# Design review: a nanobody against large ribosomal subunit protein bL21

The target is large ribosomal subunit protein bL21 from unclassified Planctomycetota.

Target sequence: MYAVVDINSRQYIVEEGQRLLVDLQQDSPGESVEFDRVLLLGGQDDGTVVGKPTIEGAKVVADIVDHQRLKKIQVRTYKRRKNFRRHKGHRQPMTEVQISKIVTP

Starting nanobody, numbered sequentially: QVQLQESGGGLVQAGGSLRLSCAASGSNTNFDYMDWDRQAPGKQRELVATISSGGNTDYADSVKGRFTISRDNAKNTVYLQMNSLKPEDTAVYYCNAERDYPGLMGGGYWGQGTQVTVSS

Modelled complex:
């Protein structure tokens, strides 16, 4: 099961157990945050649920891991097609979260 | 859930070799990218090597020519062969796996890490 969630006008596709790097959250490490703008739920036995634009009652629960700039060294990044690493290694304050739960309605 | 488990770390003298393994288990282990990252004490985590599902590889400049990433799709396992090790390679090595979804930002799964210590 996966969810598409809108966080600060970016769309993330998430699964339970994943870590994400998102724009800085105000919560402290060790606390939880809920993202409630769930646009889509998929990979379920009974098919895909699409929001209009959001799915009421759905949310993604994540634990705050750290507020540091987590930065991968740029390893010939053209092959990964990943926009995240093109950031030249600055500097935007970011929050690493770990997805603990995808709550369905 | 997907779980990643690293192994093969240890203590080795400079100039030596180690081979790290990362086994992926759980449902839906078809990843587009698998990476090795490392973090030395007091330093930021850095990407060391990456391999795509198509077999394309890339490396940090600091390890290029010394490290080789490979994967065994039948075992859902990625390897890092580390040759000509230097004390500067001392770090905790983490396995990471990601799926690529065009137009969306994604996350990754991380292992617990395995310690590599290179003595002079």
């Amino acid at each position: 099961m996966y969810a598409v969630v809108d966080i600060n006008s970016r769309q993330y596709i998430v699964e339970e157990g994943q870590r994400l790097l998102v724009d800085l959250q105000q919560d402290s490490p060790g606390e939880s945050v809920e993202f409630d703008r769930v646009l889509l739920l998929g990979g379920q036995d009974d098919g895909t649920v699409v929001g209009k634009p959001t799915i009421e009652g759905a949310k993604v629960v994540a634990d705050i891991v750290d507020h540091q700039r987590l930065k991968k060294i740029q390893v010939r990044t053209y092959k990964r097609r990943k926009n995240f690493r093109r950031h030249k290694g600055h500097r935007q304050p970011m929050t690493e979260v770990q997805i603990s739960k995808i709550v369905t309605p | 859930q997907v779980q990643l488990q690293e192994s093969g770390g240890g203590l080795v003298q400079a100039g030596g070799s180690l081979r790290l393994s990362c086994a992926a288990s759980g449902s839906n282990t078809n990843f587009d990218y698998m990476d090795w990252d490392r973090q030395a004490p007091g330093k930021q985590r850095e990407l060391v090597a990456t391999i795509s599902s198509g077999g394309n590889t890339d490396y940090a400049d600091s390890v290029k020519g010394r490290f080789t990433i490979s994967r065994d799709n039948a075992k859902n396992t990625v390897y890092l062969q580390m040759n000509s090790l230097k004390p500067e390679d001392t770090a905790v090595y983490y396995c990471n796996a990601e799926r690529d979804y065009p137009g969306l930002m994604g996350g990754g799964y991380w292992g617990q890490g395995t310690q590599v210590t290179v003595s002079s």

All structures and binding effects described here are computed, and none is measured.

## 1. Position 109

The starting nanobody, the first template, receives glycine in place of Tyr109. This CDR3 tyrosine hydrogen-bonds to target Glu15 and lies against Glu15, Gly17 and Gln18.

Predicted affinity following the substitution turns out far lower, and no reliable pose emerges. Losing the ring probably removes an important packing surface.

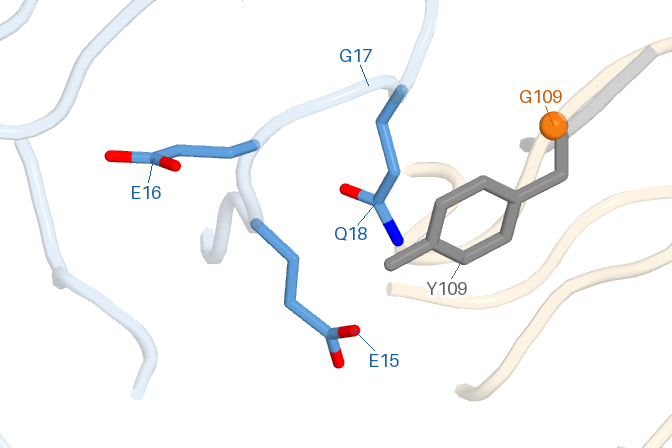
Glycine (orange) in place of Tyr109 (gray), overlaid on the template's pose, with target Glu15, Gly17 and Gln18 (blue). Only one of the repeated predictions is pictured each time, with dashes for its possible hydrogen bonds; the text follows the consensus of the predictions, so the two can differ.

## 2. Position 35

This design has glutamate in place of Asp35, a CDR1 residue salt-bridged to target Lys72.

Essentially no effect on affinity is expected, and the template stays. The pose shifts, and Glu35 rests against target Lys72 without the bridge, which suggests that the bridge is dispensable.

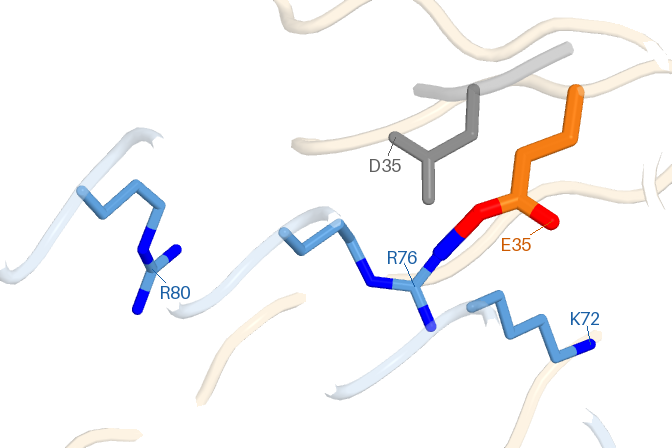
Glutamate in place of Asp35, with target Lys72, Arg76 and Arg80.

## 3. Position 104

Tyrosine goes in place of Leu104, which nestles against target Val4, Gln11 and Ile13.

Grafting it onto the template is predicted to loosen its grip greatly. The binder has no dependable placement, perhaps because the larger, rigid ring does not fit here.

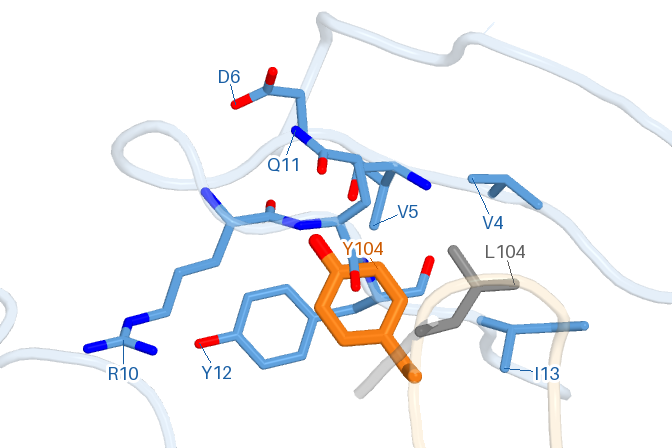
Tyrosine in place of Leu104, overlaid on the template's pose, with target Val4, Gln11 and Ile13.

## 4. Position 108

Glutamine goes in place of Gly108, whose backbone hydrogen-bonds to that of target Arg19.

Modelled affinity turns out about the same, so the template stays. In a shifted pose, Gln108 hydrogen-bonds with target Gln18 and Leu21 and lies against Leu20 and Leu21. The framework gains contacts with target Gln68, Arg69 and Ile73, and binder Arg45 leaves the like-charged target Arg19. These gains may only offset the lost backbone pairing.

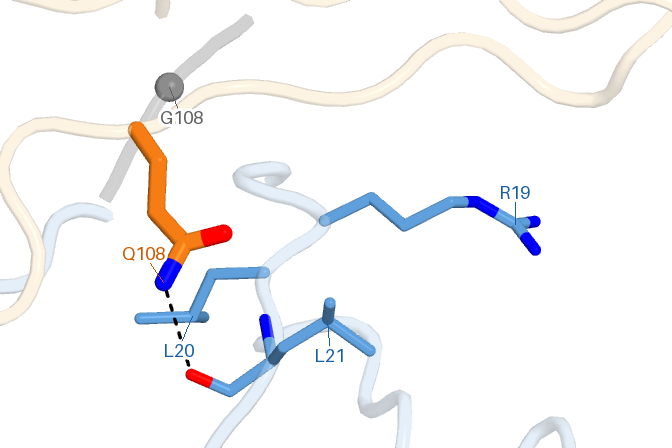
Glutamine in place of Gly108, with target Arg19, Leu20 and Leu21.

## 5. Position 106

This design has threonine in place of Gly106, which only grazes target Ile13 and Leu20.

The predicted effect on affinity is beneficial, and the design becomes the template. Thr106 hydrogen-bonds to the backbone of target Ile13, although binder Leu104 loses target Val4. The hydroxyl probably helps fasten CDR3 to this target strand.

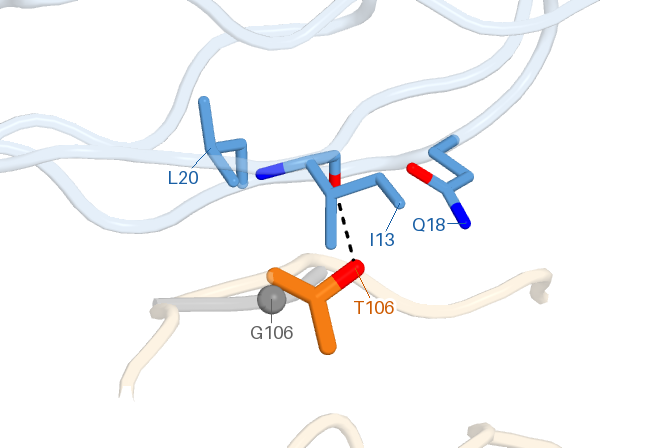
Threonine in place of Gly106, with target Ile13, Gln18 and Leu20.

## 6. Positions 99 and 107

Lysine goes in place of Arg99, which forms a salt bridge with target Glu15, and serine in place of Gly107, which brushes target Ile13, Gln18, Arg19 and Leu20.

Grafting both onto the template sharply loosens its predicted grip and leaves the pose uncertain. Position 107 may lack room for a side chain, or lysine may replace arginine poorly.

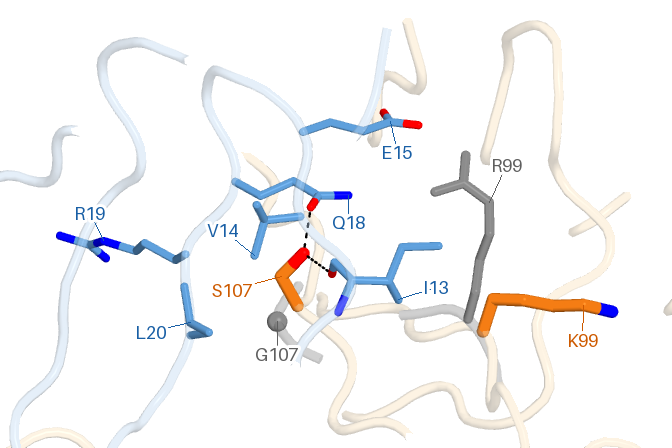
Lysine in place of Arg99 and serine in place of Gly107, with target Ile13, Glu15 and Gln18.

## 7. Position 109

Glutamine goes in place of Tyr109, which hydrogen-bonds to target Glu15 and covers Glu15, Gly17 and Gln18.

Computed affinity turns out lower. Gln109 only skims target Glu15 and Gln18, suggesting that a flexible polar side chain cannot stand in for a flat ring.

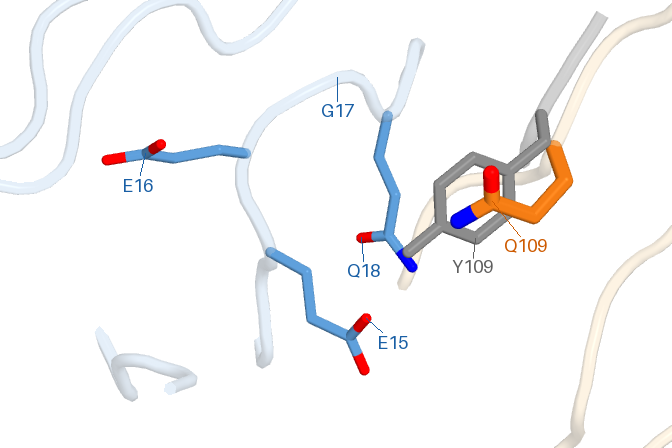
Glutamine in place of Tyr109, with target Glu15, Gly17 and Gln18.

## 8. Positions 33, 50 and 105

This design has arginine in place of Tyr33, glutamate in place of Thr50 and tryptophan in place of Met105. Tyr33 leans on target Arg80 and Arg81, while Thr50 in CDR2 has no lasting contact. Met105 lies against target Arg10 and Tyr12 and pairs backbones with Gln11 and Ile13.

The expected effect on affinity is detrimental. In a shifted pose, Glu50 forms a salt bridge with target Arg76, and Trp105 keeps methionine's contacts and adds target Tyr78. Arg33, however, sits near target Arg80 and Arg81, where repulsion may outweigh those gains.

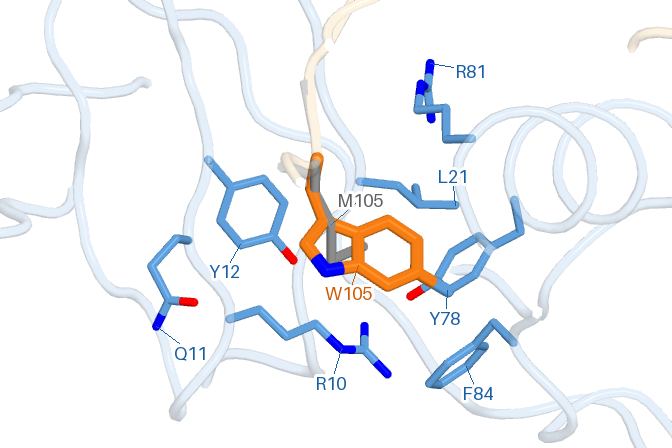
Tryptophan in place of Met105, with target Arg10, Tyr12 and Tyr78.

## 9. Positions 33, 99 and 106

Glutamate goes in place of Tyr33, lysine in place of Arg99 and serine in place of Thr106. On the target, the old residues respectively touch Arg80 and Arg81, bridge to Glu15 and hydrogen-bond to the Ile13 backbone.

Grafting these onto the template loosens its modelled grip. The pose moves, Glu33 bridges to target Arg80, and binder Leu104 regains target Val4. Lys99 loses the salt bridge and Ser106 the hydrogen bond, and either loss could explain the decline.

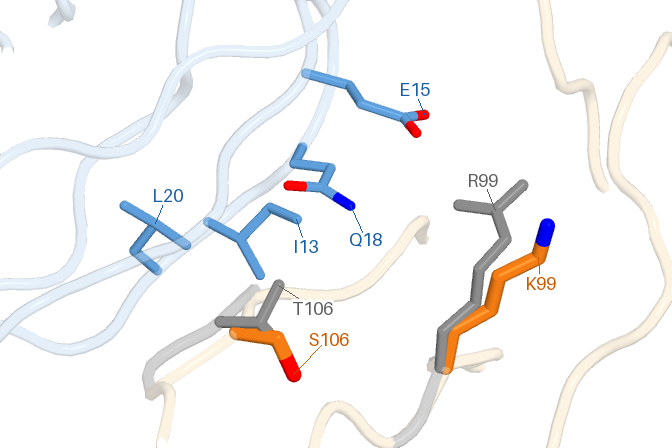
Lysine in place of Arg99 and serine in place of Thr106, with target Ile13, Glu15 and Leu20.

## 10. Positions 35, 108 and 109

This design has asparagine in place of Asp35, serine in place of Gly108 and phenylalanine in place of Tyr109. In this template, Asp35 bridges to target Arg81 and Gly108 pairs backbones with target Arg19. Tyr109 covers target Glu15, Gly17 and Gln18, hydrogen-bonding to Glu15.

Predicted affinity turns out higher, making this the template. The pose shifts, Asn35 only grazes target Arg80, and binder Arg99 gains packing against target Glu15. Ser108 keeps the backbone bond and Phe109 the ring contacts, so the tyrosine hydroxyl appears unnecessary. No single substitution can take the credit.

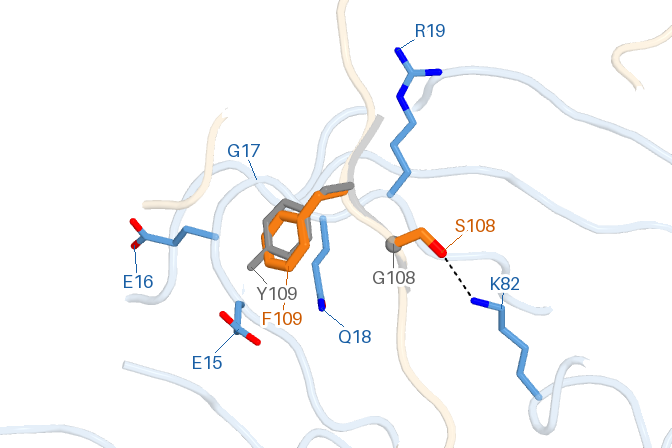
Serine in place of Gly108 and phenylalanine in place of Tyr109, with target Glu15, Gln18 and Arg19.

## 11. Positions 33, 101 and 108

Phenylalanine goes in place of Tyr33, lysine in place of Tyr101 and alanine in place of Ser108. Tyr33 now has no stable contact, Tyr101 rests on target Ile13 and hydrogen-bonds to Glu15, and Ser108 pairs backbones with target Arg19.

The computed effect on affinity is detrimental. In a shifted pose, Phe33 meets target Arg80, Ala108 keeps the backbone bond, and binder Leu104 regains target Val4. Lys101 still touches target Ile13 but lacks the Glu15 bond, and binder Thr106 loses its hydrogen bond. Those losses, or the missing ring at 101, may be responsible.

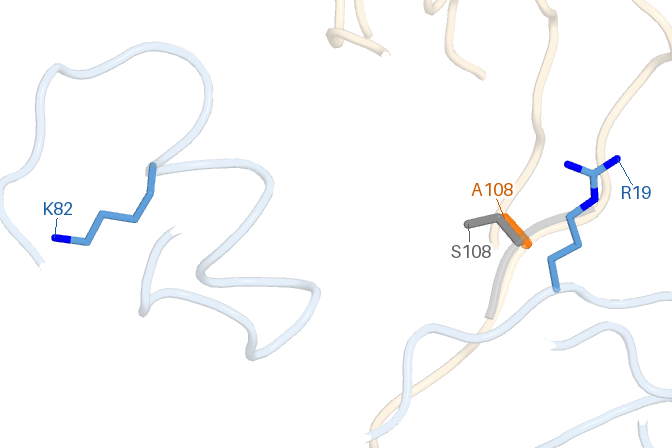
Alanine in place of Ser108, with target Arg19 and Lys82.

## 12. Positions 101 and 102

This design has tryptophan in place of Tyr101, which contacts target Ile13 and Glu15, and arginine in place of Pro102, which brushes target Arg81.

Grafting the pair on improves the predicted grip, and the design becomes the template. As the pose shifts, Trp101 spans target Tyr2 and Ile13 without bonding to Glu15, and binder Met105 loses its backbone bond to target Gln11. Arg102 finds no lasting partner. The broader ring plausibly helps, though removing proline may also relax the loop.

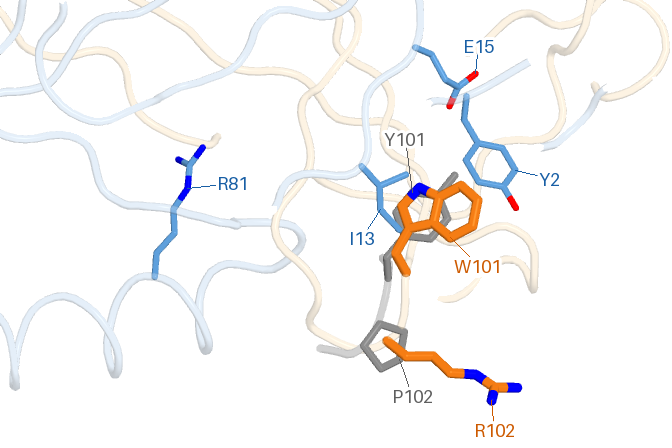
Tryptophan in place of Tyr101 and arginine in place of Pro102, with target Tyr2, Ile13 and Arg81.

## 13. Positions 59, 104 and 107

Phenylalanine goes in place of Tyr59, glutamine in place of Leu104 and serine in place of Gly107. Tyr59 in CDR2 has no regular contact, Leu104 grazes target Ile13, and Gly107 skims target Ile13 and Gln18 through Leu20.

Modelled affinity turns out far lower, with no trustworthy pose. Ser107 also appears in design 6, which points to crowding there, although a polar residue at 104 may contribute.

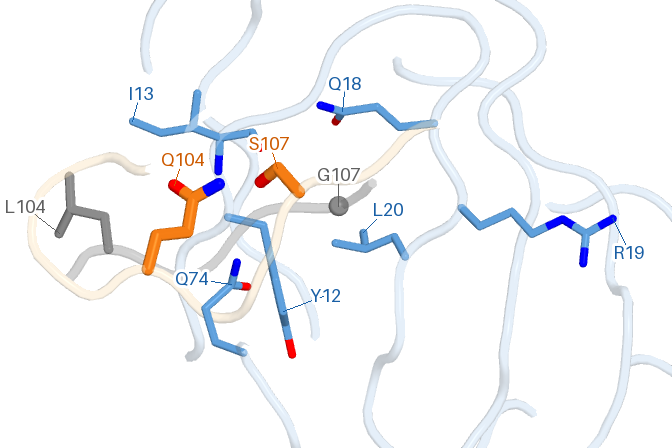
Glutamine in place of Leu104 and serine in place of Gly107, overlaid on the template's pose, with target Ile13, Gln18 and Leu20.

## 14. Positions 33, 35 and 104

This design has phenylalanine in place of Tyr33, isoleucine in place of Asn35 and asparagine in place of Leu104. The old residues lightly touch target Arg80, Arg76 and Ile13, respectively.

The predicted effect on affinity is strongly detrimental, and the pose is unresolved. Such faint contacts do not explain this, although designs 3 and 13 also replace Leu104 and fare alike.

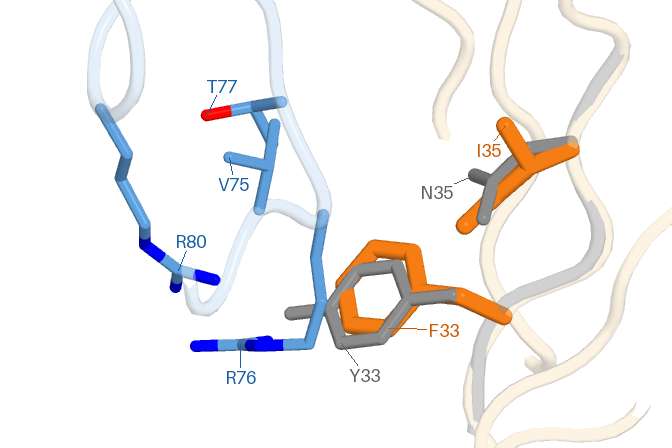
Phenylalanine in place of Tyr33 and isoleucine in place of Asn35, overlaid on the template's pose, with target Arg76 and Arg80.

## 15. Positions 58 and 106

Leucine goes in place of Asp58, which brushes target Tyr78 and Lys79, and methionine in place of Thr106, which sits against target Ile13 and hydrogen-bonds to its backbone.

Grafting both onto the template is expected to loosen its grip greatly. In a shifted pose, Leu58 skims target Val75, Asn83 and Phe84, while Met106 only grazes target Ile13 and Leu20. Losing the threonine hydroxyl is a likely cause, though it is not isolated here.

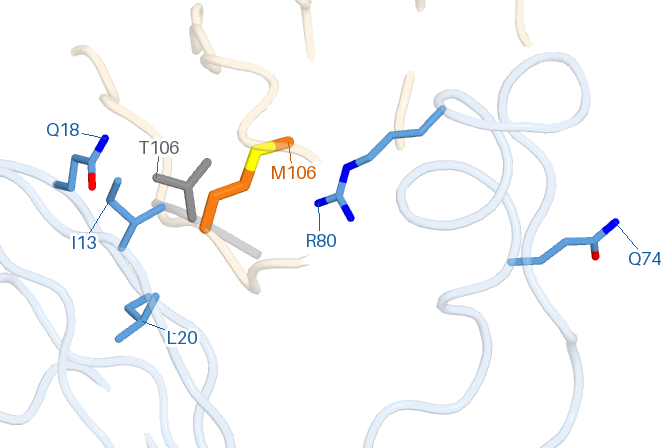
Methionine in place of Thr106, with target Ile13, Gln18 and Leu20.

## 16. Positions 98, 107 and 108

This design has leucine in place of Glu98, isoleucine in place of Gly107 and arginine in place of Ser108. Glu98 grazes target Arg76, Gly107 skims target Ile13 and Gln18 through Leu20, and Ser108 pairs backbones with target Arg19.

Computed affinity turns out far lower, without a credible pose. Bulk at 107 or a positive charge beside target Arg19 could dislodge CDR3.

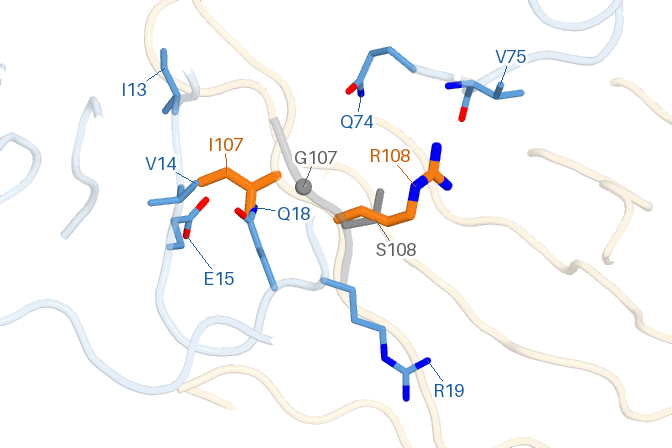
Isoleucine in place of Gly107 and arginine in place of Ser108, overlaid on the template's pose, with target Ile13, Gln18 and Arg19.

## The resulting nanobody

Design 12 is the best overall, with a confidently modelled interface and far better predicted binding than the start. It carries Asn35, Trp101, Arg102, Thr106, Ser108 and Phe109.

Final sequence: QVQLQESGGGLVQAGGSLRLSCAASGSNTNFDYMNWDRQAPGKQRELVATISSGGNTDYADSVKGRFTISRDNAKNTVYLQMNSLKPEDTAVYYCNAERDWRGLMTGSFWGQGTQVTVSS

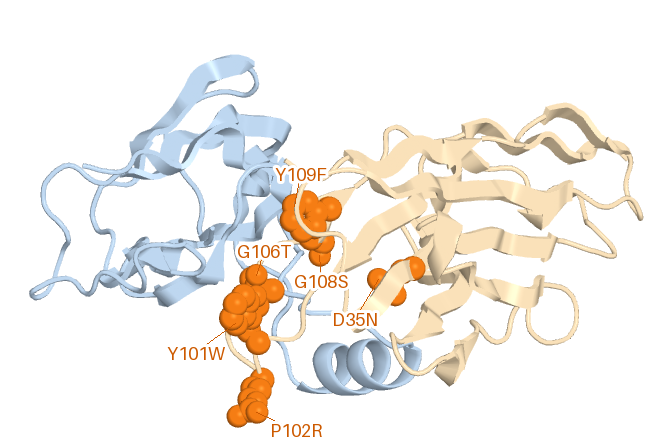
The final complex, with the target pale blue, the binder pale orange and side chains that differ from the start as orange spheres.

## What this target wants

The predictions favor a CDR3 hydrogen-bonded to the target's strands, with binder Met105 and Thr106 holding the backbone of target Ile13, and binder Ser108 that of target Arg19. Threonine at 106 is the only substitution predicted to help on its own.

They also favor an aromatic ring at binder 109 over target Glu15, Gly17 and Gln18. With less certainty, they favor tryptophan at 101 against target Tyr2 and Ile13, tested only alongside binder Arg102, and arginine at 99 bridging to target Glu15.

Binder Leu104 and Gly107 are best kept, since every design replacing either loses a reliable pose, although Gly107 never changes alone. The predictions also discourage removing the ring at 109 and, more tentatively, replacing Thr106 or placing positive charge at 33 or 108, beside the target's arginines.